The target is an RNase III domain-containing protein from a Candidatus Bathyarchaeota archaeon.

Target sequence: MKIRKQIKIRDITITKHLALFGDSIVNFIYSCAWTYLSKKPYGFKVSSYKLARAISIAGLRSALPSGLTAHELANIYEALTAYVFLSGSMTVDEMIRILSSKWREINDKNDADIYSLAYLFKEICKKIRVNLS

Starting minibinder: EEEDEDDGDDDGIFSAKSFLKVVQKFPQRFIKHIDDDDDDDEDSELVDRLKKDLQKLIKYVQNSAPDDPDDFDIYIRLLVEFERDFREFVRSS

Predicted starting complex, target first:
Amino acid sequence: MKIRKQIKIRDITITKHLALFGDSIVNFIYSCAWTYLSKKPYGFKVSSYKLARAISIAGLRSALPSGLTAHELANIYEALTAYVFLSGSMTVDEMIRILSSKWREINDKNDADIYSLAYLFKEICKKIRVNLS
Amino acid sequence: EEEDEDDGDDDGIFSAKSFLKVVQKFPQRFIKHIDDDDDDDEDSELVDRLKKDLQKLIKYVQNSAPDDPDDFDIYIRLLVEFERDFREFVRSS
Repeated sequence: MKIRKQIKIRDITITKHLALFGDSIVNFIYSCAWTYLSKKPYGFKVSSYKLARAISIAGLRSALPSGLTAHELANIYEALTAYVFLSGSMTVDEMIRILSSKWREINDKNDADIYSLAYLFKEICKKIRVNLS
Repeated sequence: EEEDEDDGDDDGIFSAKSFLKVVQKFPQRFIKHIDDDDDDDEDSELVDRLKKDLQKLIKYVQNSAPDDPDDFDIYIRLLVEFERDFREFVRSS
């Protein structure tokens, strides 16, 4: 009941609270990654469109229920990000490094941030054993 | 809202207002998550330490000078301290 390690009696539940917390993590790590890349600190709110596209680019859309909107897909991204943080499977510092390193690697391409978010989502899903419910 | 310094016109100048607006939400939400979801009959000292670490992050961002480029390095140090304590908390849970 403290900061949860693993689900006690159920699989990972995508709750509004978990997604809202994950939203703050995603915006935090994205803004920090931008700061490392640009050497100019700036805060960003990552759109639902970018997160939904990142899931698709990661090749993980088919592992999720059909008929989800961009907002519902973004909530999944955010909630899973929060889950791996709260369970101790990934640190925020680790997520910043993954995102900024991948973004630097491909910074000469359109939508480099979305592809980097896709790479991060793959890493998140690996920590929760890939097989999303 | 007068903190709209969001492009390359500020070369070499730290734009803390835009950064603060976004990054303070994580520590605020984490503290709320702990308070809403905690079982306070165990690990209360570790929980209190985590809350203090997060309060330092929030207070620093709220009180730091928006144009000081050293604020990002200090903020990251505070984050690393929080993450160290959080890893201890997760290990002990």

All structures and binding outcomes here are predictions, with no affinity measurements behind them.

The first mutant of the binder, Val22Gln + Val23His + Asp37Phe, is expected to reduce affinity. In helix 1 of the starting design, Val22 packs against target Asn27, Gly43 and Phe44, and Val23 against target Phe28; loop residue Asp37 has no stable contact. The mutant cannot be placed reliably, perhaps because larger polar groups suit the valine sites poorly. The starting design remains the reference.

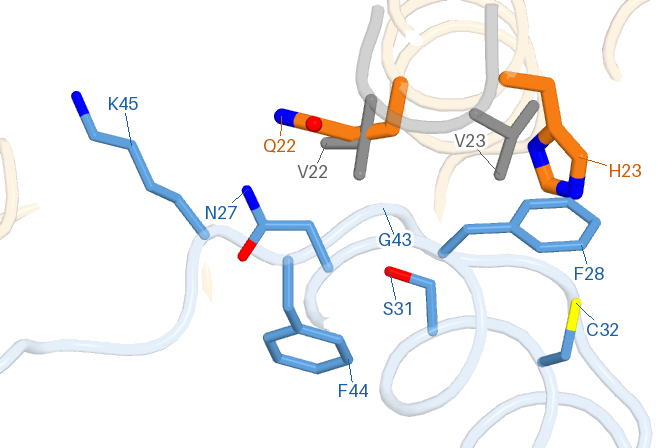
Val22Gln and Val23His near target Asn27, Phe28 and Phe44, with old side chains gray, new ones orange and target residues blue. The close-ups each come from a single predicted structure, whose polar contacts are dashed; the discussion ignores those that don't recur across predictions.

With Ile13Lys + His33Val + Ser44Lys + Val80Arg, predicted binding is improved. In helix 3, Arg80 forms a salt bridge with target Asp93 that valine could not, despite the nearby positive charge of target Arg97. Position 33 in helix 1 moves from target Leu86 to Phe21, while positions 13 and 44 stay unengaged. The salt bridge is a plausible contributor, and this mutant becomes the reference.

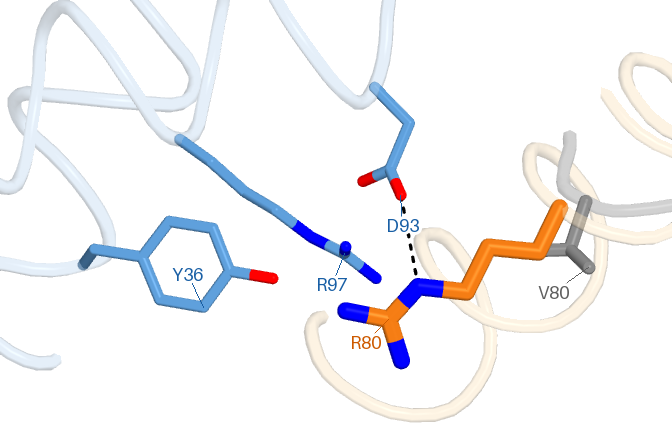
Val80Arg with target Tyr36, Asp93 and Arg97.

Arg80Glu + Glu83Gly + Phe86Trp is predicted to be very harmful, and its binding mode is uncertain. Glu80 would face target Asp93 with a like charge. Glycine removes the side chain that hydrogen-bonds to target Thr91 and the backbone of Val92 and Asp93, and tryptophan may crowd target Phe85.

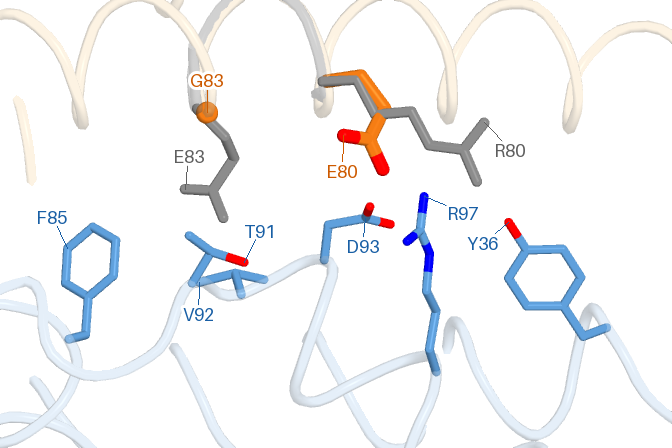
Arg80Glu and Glu83Gly laid onto the reference pose, near target Thr91, Val92 and Asp93.

Predicted affinity is much lower for Lys25Phe + Phe26Leu + Phe86Leu + Val90Ala. In the reference, Phe26 sits among target Phe21, Ser24, Ile25, Phe28, Phe85 and Val92, while Phe86 meets target Phe85 and Val90 meets target Gly88. No dependable complex emerges. Shrinking these side chains probably costs more than is gained by removing the positive charge of Lys25 from beside target Lys45.

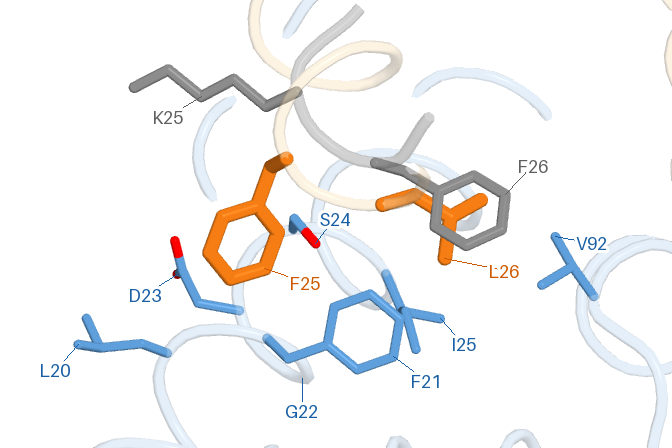
Phe26Leu and Lys25Phe laid onto the reference pose, near target Phe21, Ser24 and Ile25.

Lys25His + Arg29Ser + Phe72Tyr is also expected to reduce affinity sharply. The swaps remove the salt bridge from Arg29 to target Asp23 and add a hydroxyl to the helix 3 ring lying on target Cys32, Thr35 and Tyr36. The mutant's pose is too uncertain to show which change matters.

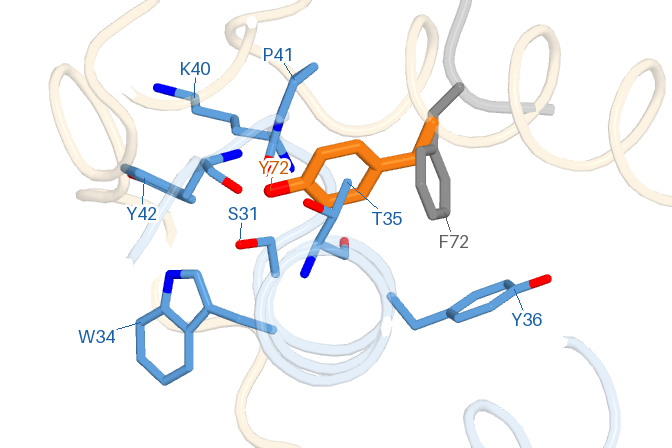
Phe72Tyr laid onto the reference pose, near target Thr35 and Tyr36.

For Lys13Glu + Val23Ala + Phe26Tyr + Arg29Val, predicted binding is greatly reduced, again without a trustworthy pose. Alanine offers target Phe28 less surface, and Tyr26 would bring a hydroxyl into largely nonpolar surroundings; either could be costly.

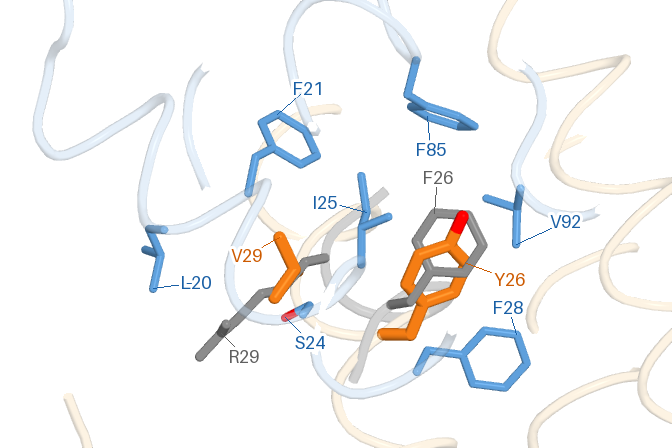
Phe26Tyr and Arg29Val near target Leu20, Phe21, Phe28 and Phe85.

Arg29Gly + Leu79Val + Glu83Asp is expected to enhance affinity greatly. Asp83 keeps the hydrogen bonds to the backbone of target Val92 and Asp93, although it loses the one to Thr91 and lies near the like charge of Asp93. Gly29 gives up the salt bridge and only grazes target Phe21, and Val79 loosens the packing on target Phe28, Val92 and Asp93. Shorter side chains may let the helices seat better, but the contacts do not explain the gain. All three swaps are carried into the new reference.

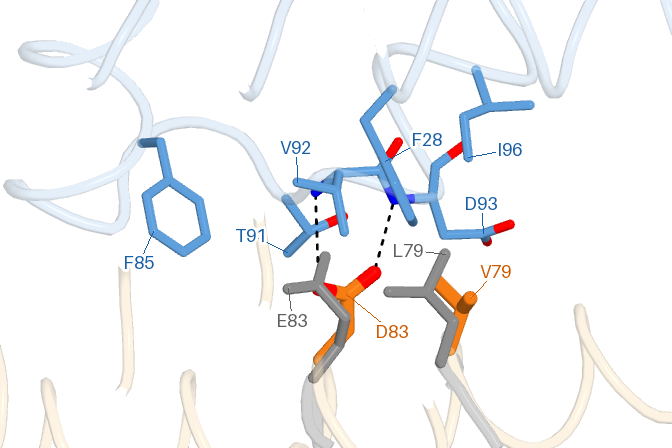
Glu83Asp and Leu79Val near target Phe28, Thr91, Val92 and Asp93.

Val22Arg + Phe72Tyr + Phe89Leu is predicted to be strongly harmful. Arg22 trades target Asn27 for Lys45, a potentially repulsive neighbor, and Tyr72 retains only target Thr35. In helix 3, Leu89 loses the packing that phenylalanine made on target Ile3 and Arg4. New contacts near the target's N terminus apparently do not compensate.

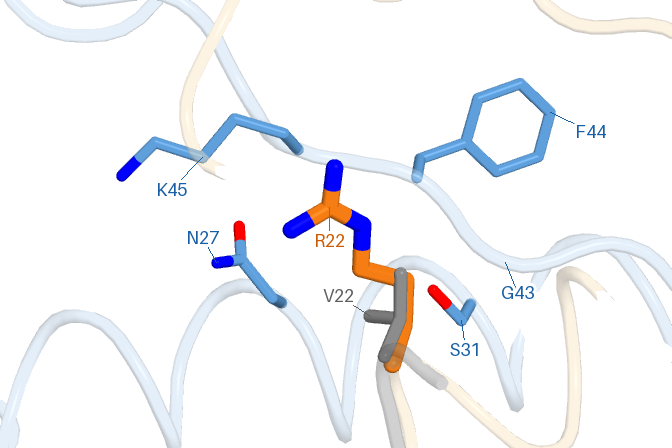
Val22Arg near target Asn27, Gly43, Phe44 and Lys45.

Ser15Arg + Ser18Ala + Phe72Tyr gives much lower predicted affinity. Loop position 15 stays marginal, and Tyr72 keeps its packing while adding a hydrogen bond to the backbone of target Cys32. Ala18 in helix 1, however, lacks the hydroxyl that bonded to the backbone of target Gly43, a possible source of the loss.

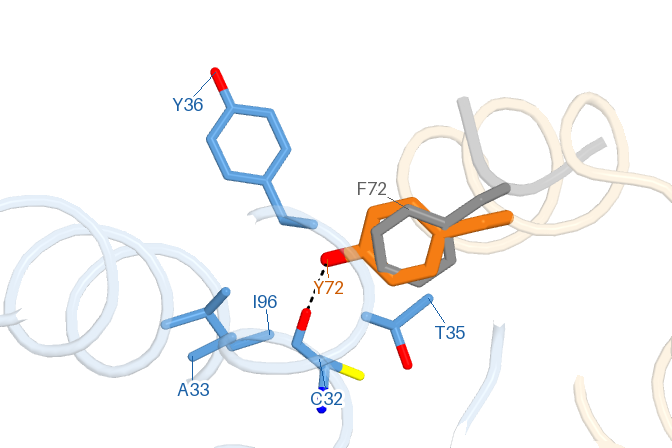
Phe72Tyr near target Cys32, Thr35 and Tyr36.

Predicted binding falls steeply with Asp10Leu + Phe19Val + Pro69Tyr, and no reliable pose is found. Asp10 has no steady partner and Pro69 only brushes target Lys39, but Phe19 in helix 1 packs on target Cys32, Pro41 and Tyr42. Valine is probably too short to fill that site.

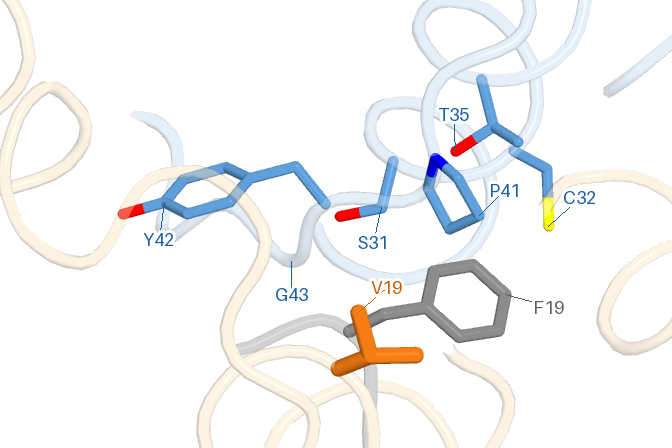
Phe19Val near target Cys32, Pro41 and Tyr42.

Glu5Arg + Ile34Val + Phe86Leu is expected to reduce affinity markedly, and its placement is likewise uncertain. Glu5 and Ile34 make little or no contact, whereas Phe86 now rests on target Ile3, Phe85 and Leu86. Both mutants carrying Leu86 in the binder fare badly, suggesting a need for the phenyl ring.

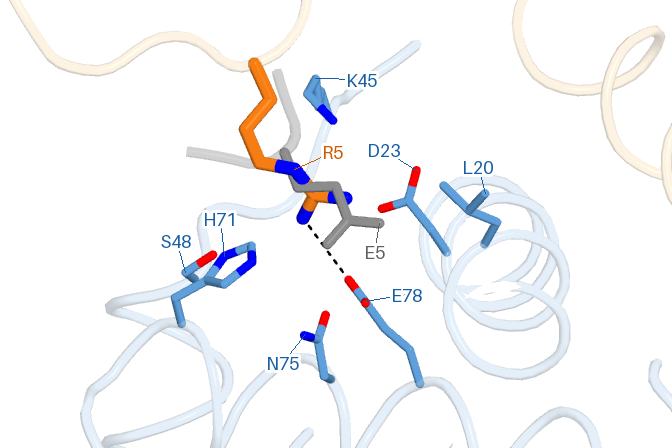
Glu5Arg with target Leu20, Asp23 and Lys45.

With Asp4Ser + Phe14Tyr + Phe30Gln + Asp39Asn, predicted affinity is far lower. The binder shifts and all four positions disengage, including loop position 14 from target Trp34 and Tyr42. Phe30 in helix 1 had packed on target Ile3, Phe21, Phe85 and Leu86, a hydrophobic patch that polar glutamine is unlikely to suit.

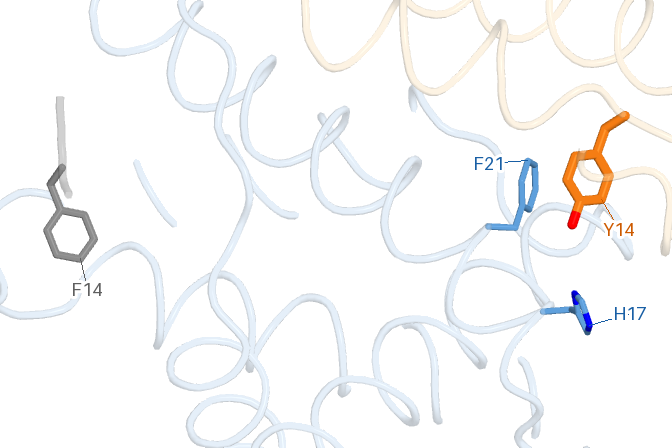
Phe14Tyr with target His17 and Phe21, the old binder laid onto the new pose.

Gly8Trp + Ser15His + Phe89Leu is predicted to do considerable harm. Trp8 finds no partner, and although His15 packs on target Tyr42, Leu89 again loses target Ile3 and Arg4. The pose moves, separating binder Val22 from target Phe44 and binder Phe26 from target Ser24.

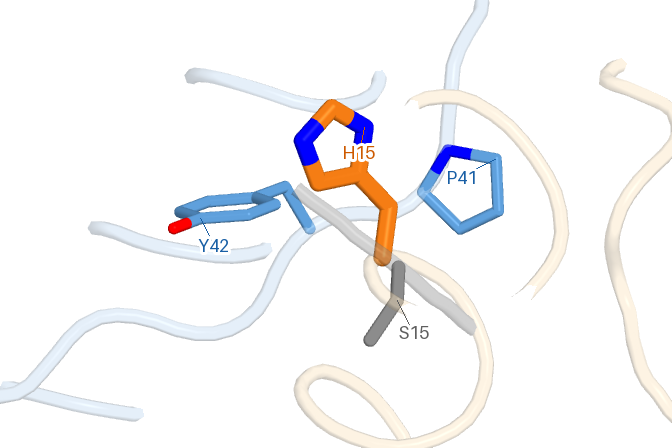
Ser15His with target Pro41 and Tyr42.

Predicted binding is reduced for Glu1Met + Phe14Lys + Val22Gln + Phe72Tyr. Met1 and Lys14 have no stable contacts, and Gln22, like arginine, exchanges target Asn27 for Lys45. Tyr72 again bonds to the backbone of target Cys32, but binder Asp83 loses its bond to target Val92, which may contribute to the decline.

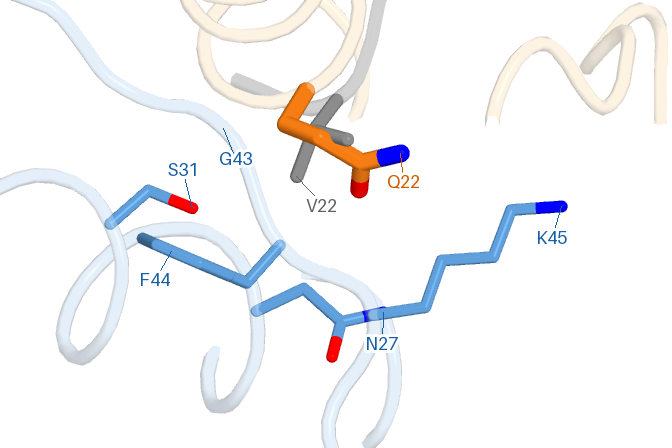
Val22Gln near target Asn27, Phe44 and Lys45.

Glu2Val + Glu5Tyr + Phe72Val + Arg80Tyr is expected to reduce affinity substantially. Val2 is unengaged and Tyr5 reaches target Phe44. Against that gain, Val72 loses target Cys32 and Tyr36, and Tyr80 forfeits the salt bridge to target Asp93. These helix contacts seem to outweigh a new one from the loop.

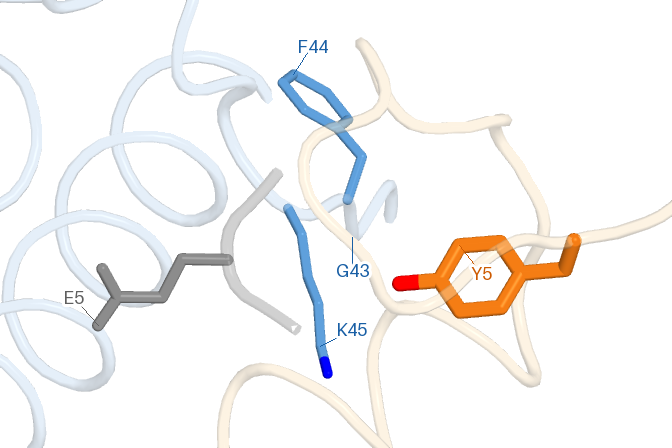
Glu5Tyr with target Gly43, Phe44 and Lys45, the old binder laid onto the new pose.

Asp9Ala + Asp10Arg + Lys13Glu + Phe72Tyr leaves predicted affinity much lower. None of the new loop residues holds the target. Tyr72 keeps target Thr35 and Tyr36 but loses Cys32, which binder Tyr75 picks up. Such modest contact changes do not account for so large a drop.

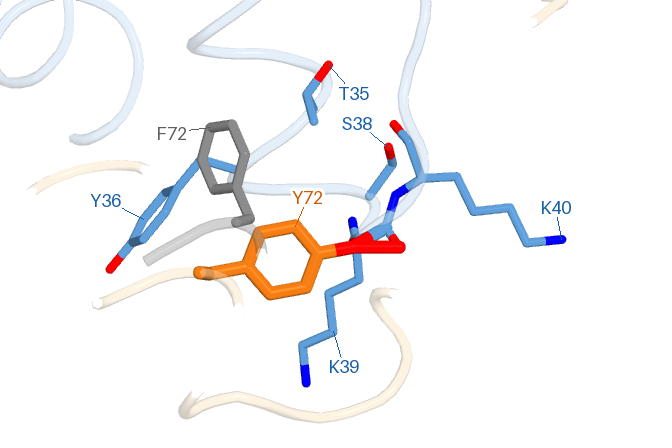
Phe72Tyr near target Thr35 and Tyr36, the old binder laid onto the new pose.

Asp6Glu + Gly8Glu + Lys13Glu + Phe14Lys is predicted to be harmless, with binding essentially unchanged. None of these loop residues engages the target afterward, so the packing of Phe14 on target Trp34 and Tyr42 appears dispensable. The reference is retained.

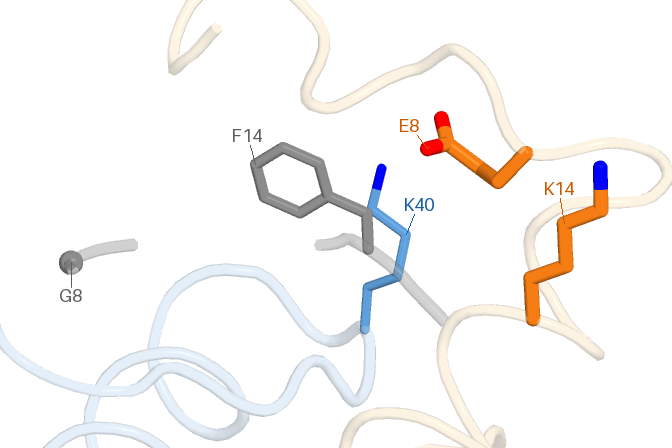
Phe14Lys and Gly8Glu with target Lys40, the old binder laid onto the new pose.

For Phe14Thr + Val22Phe + Phe82Tyr + Ser93Gln, predicted binding is severely reduced. Thr14 disengages, Gln93 loses target Arg4, and Tyr82 in helix 3 keeps target Phe85 and Val92. Phe22 trades target Asn27 for Lys45, and its bulk may help drive the accompanying shift in pose, which parts binder Asp83 from the target Val92 backbone and binder Phe86 from target Leu86.

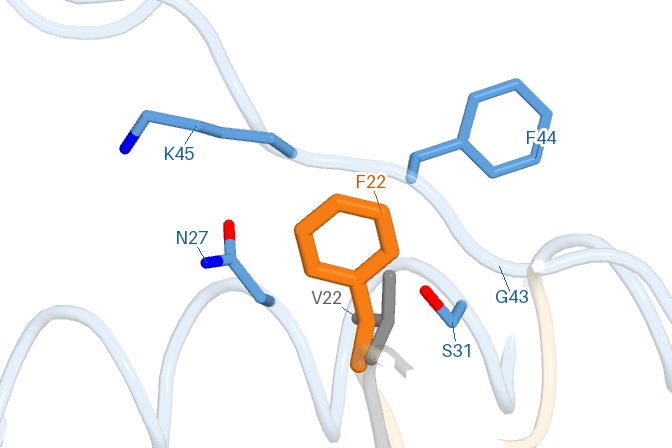
Val22Phe near target Asn27, Phe44 and Lys45.

The best design overall carries Ile13Lys + Arg29Gly + His33Val + Ser44Lys + Leu79Val + Val80Arg + Glu83Asp. Its predicted affinity is much higher than that of the starting design, and its interface is modelled with confidence.

Final sequence: EEEDEDDGDDDGKFSAKSFLKVVQKFPQGFIKVIDDDDDDDEDKELVDRLKKDLQKLIKYVQNSAPDDPDDFDIYIRLVREFDRDFREFVRSS

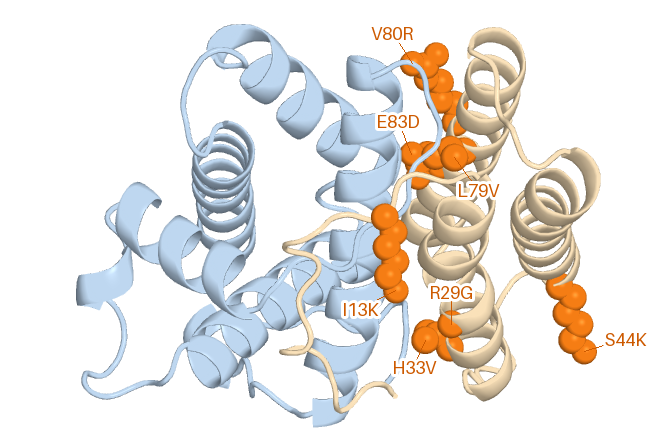
The final complex, with the target pale blue, the binder pale orange and side chains that differ from the start as orange spheres.

The predictions favor a binder whose helices 1 and 3 present phenyl rings to the target's hydrophobic surface. Binder Phe26, Phe30, Phe82 and Phe86 surround target Phe85, Phe19 and Phe72 flank target Cys32, and Phe89 covers target Ile3 and Arg4. Compact valines suit positions 22 and 23. The favored polar anchors are Ser18 on the backbone of target Gly43, Arg80 paired with target Asp93, and Asp83 on the backbone of target Val92 and Asp93. Small residues at 29 and 79 accompany the largest predicted gain, and the N-terminal loop tolerates some change.

The predictions argue against shrinking the interface phenylalanines of the helices or making them more polar, enlarging position 22, and removing the polar anchors. Tyr72 appears only in mutants with lower predicted affinity, even when it adds a hydrogen bond. Because every mutant combines several swaps, each single-position preference remains an inference.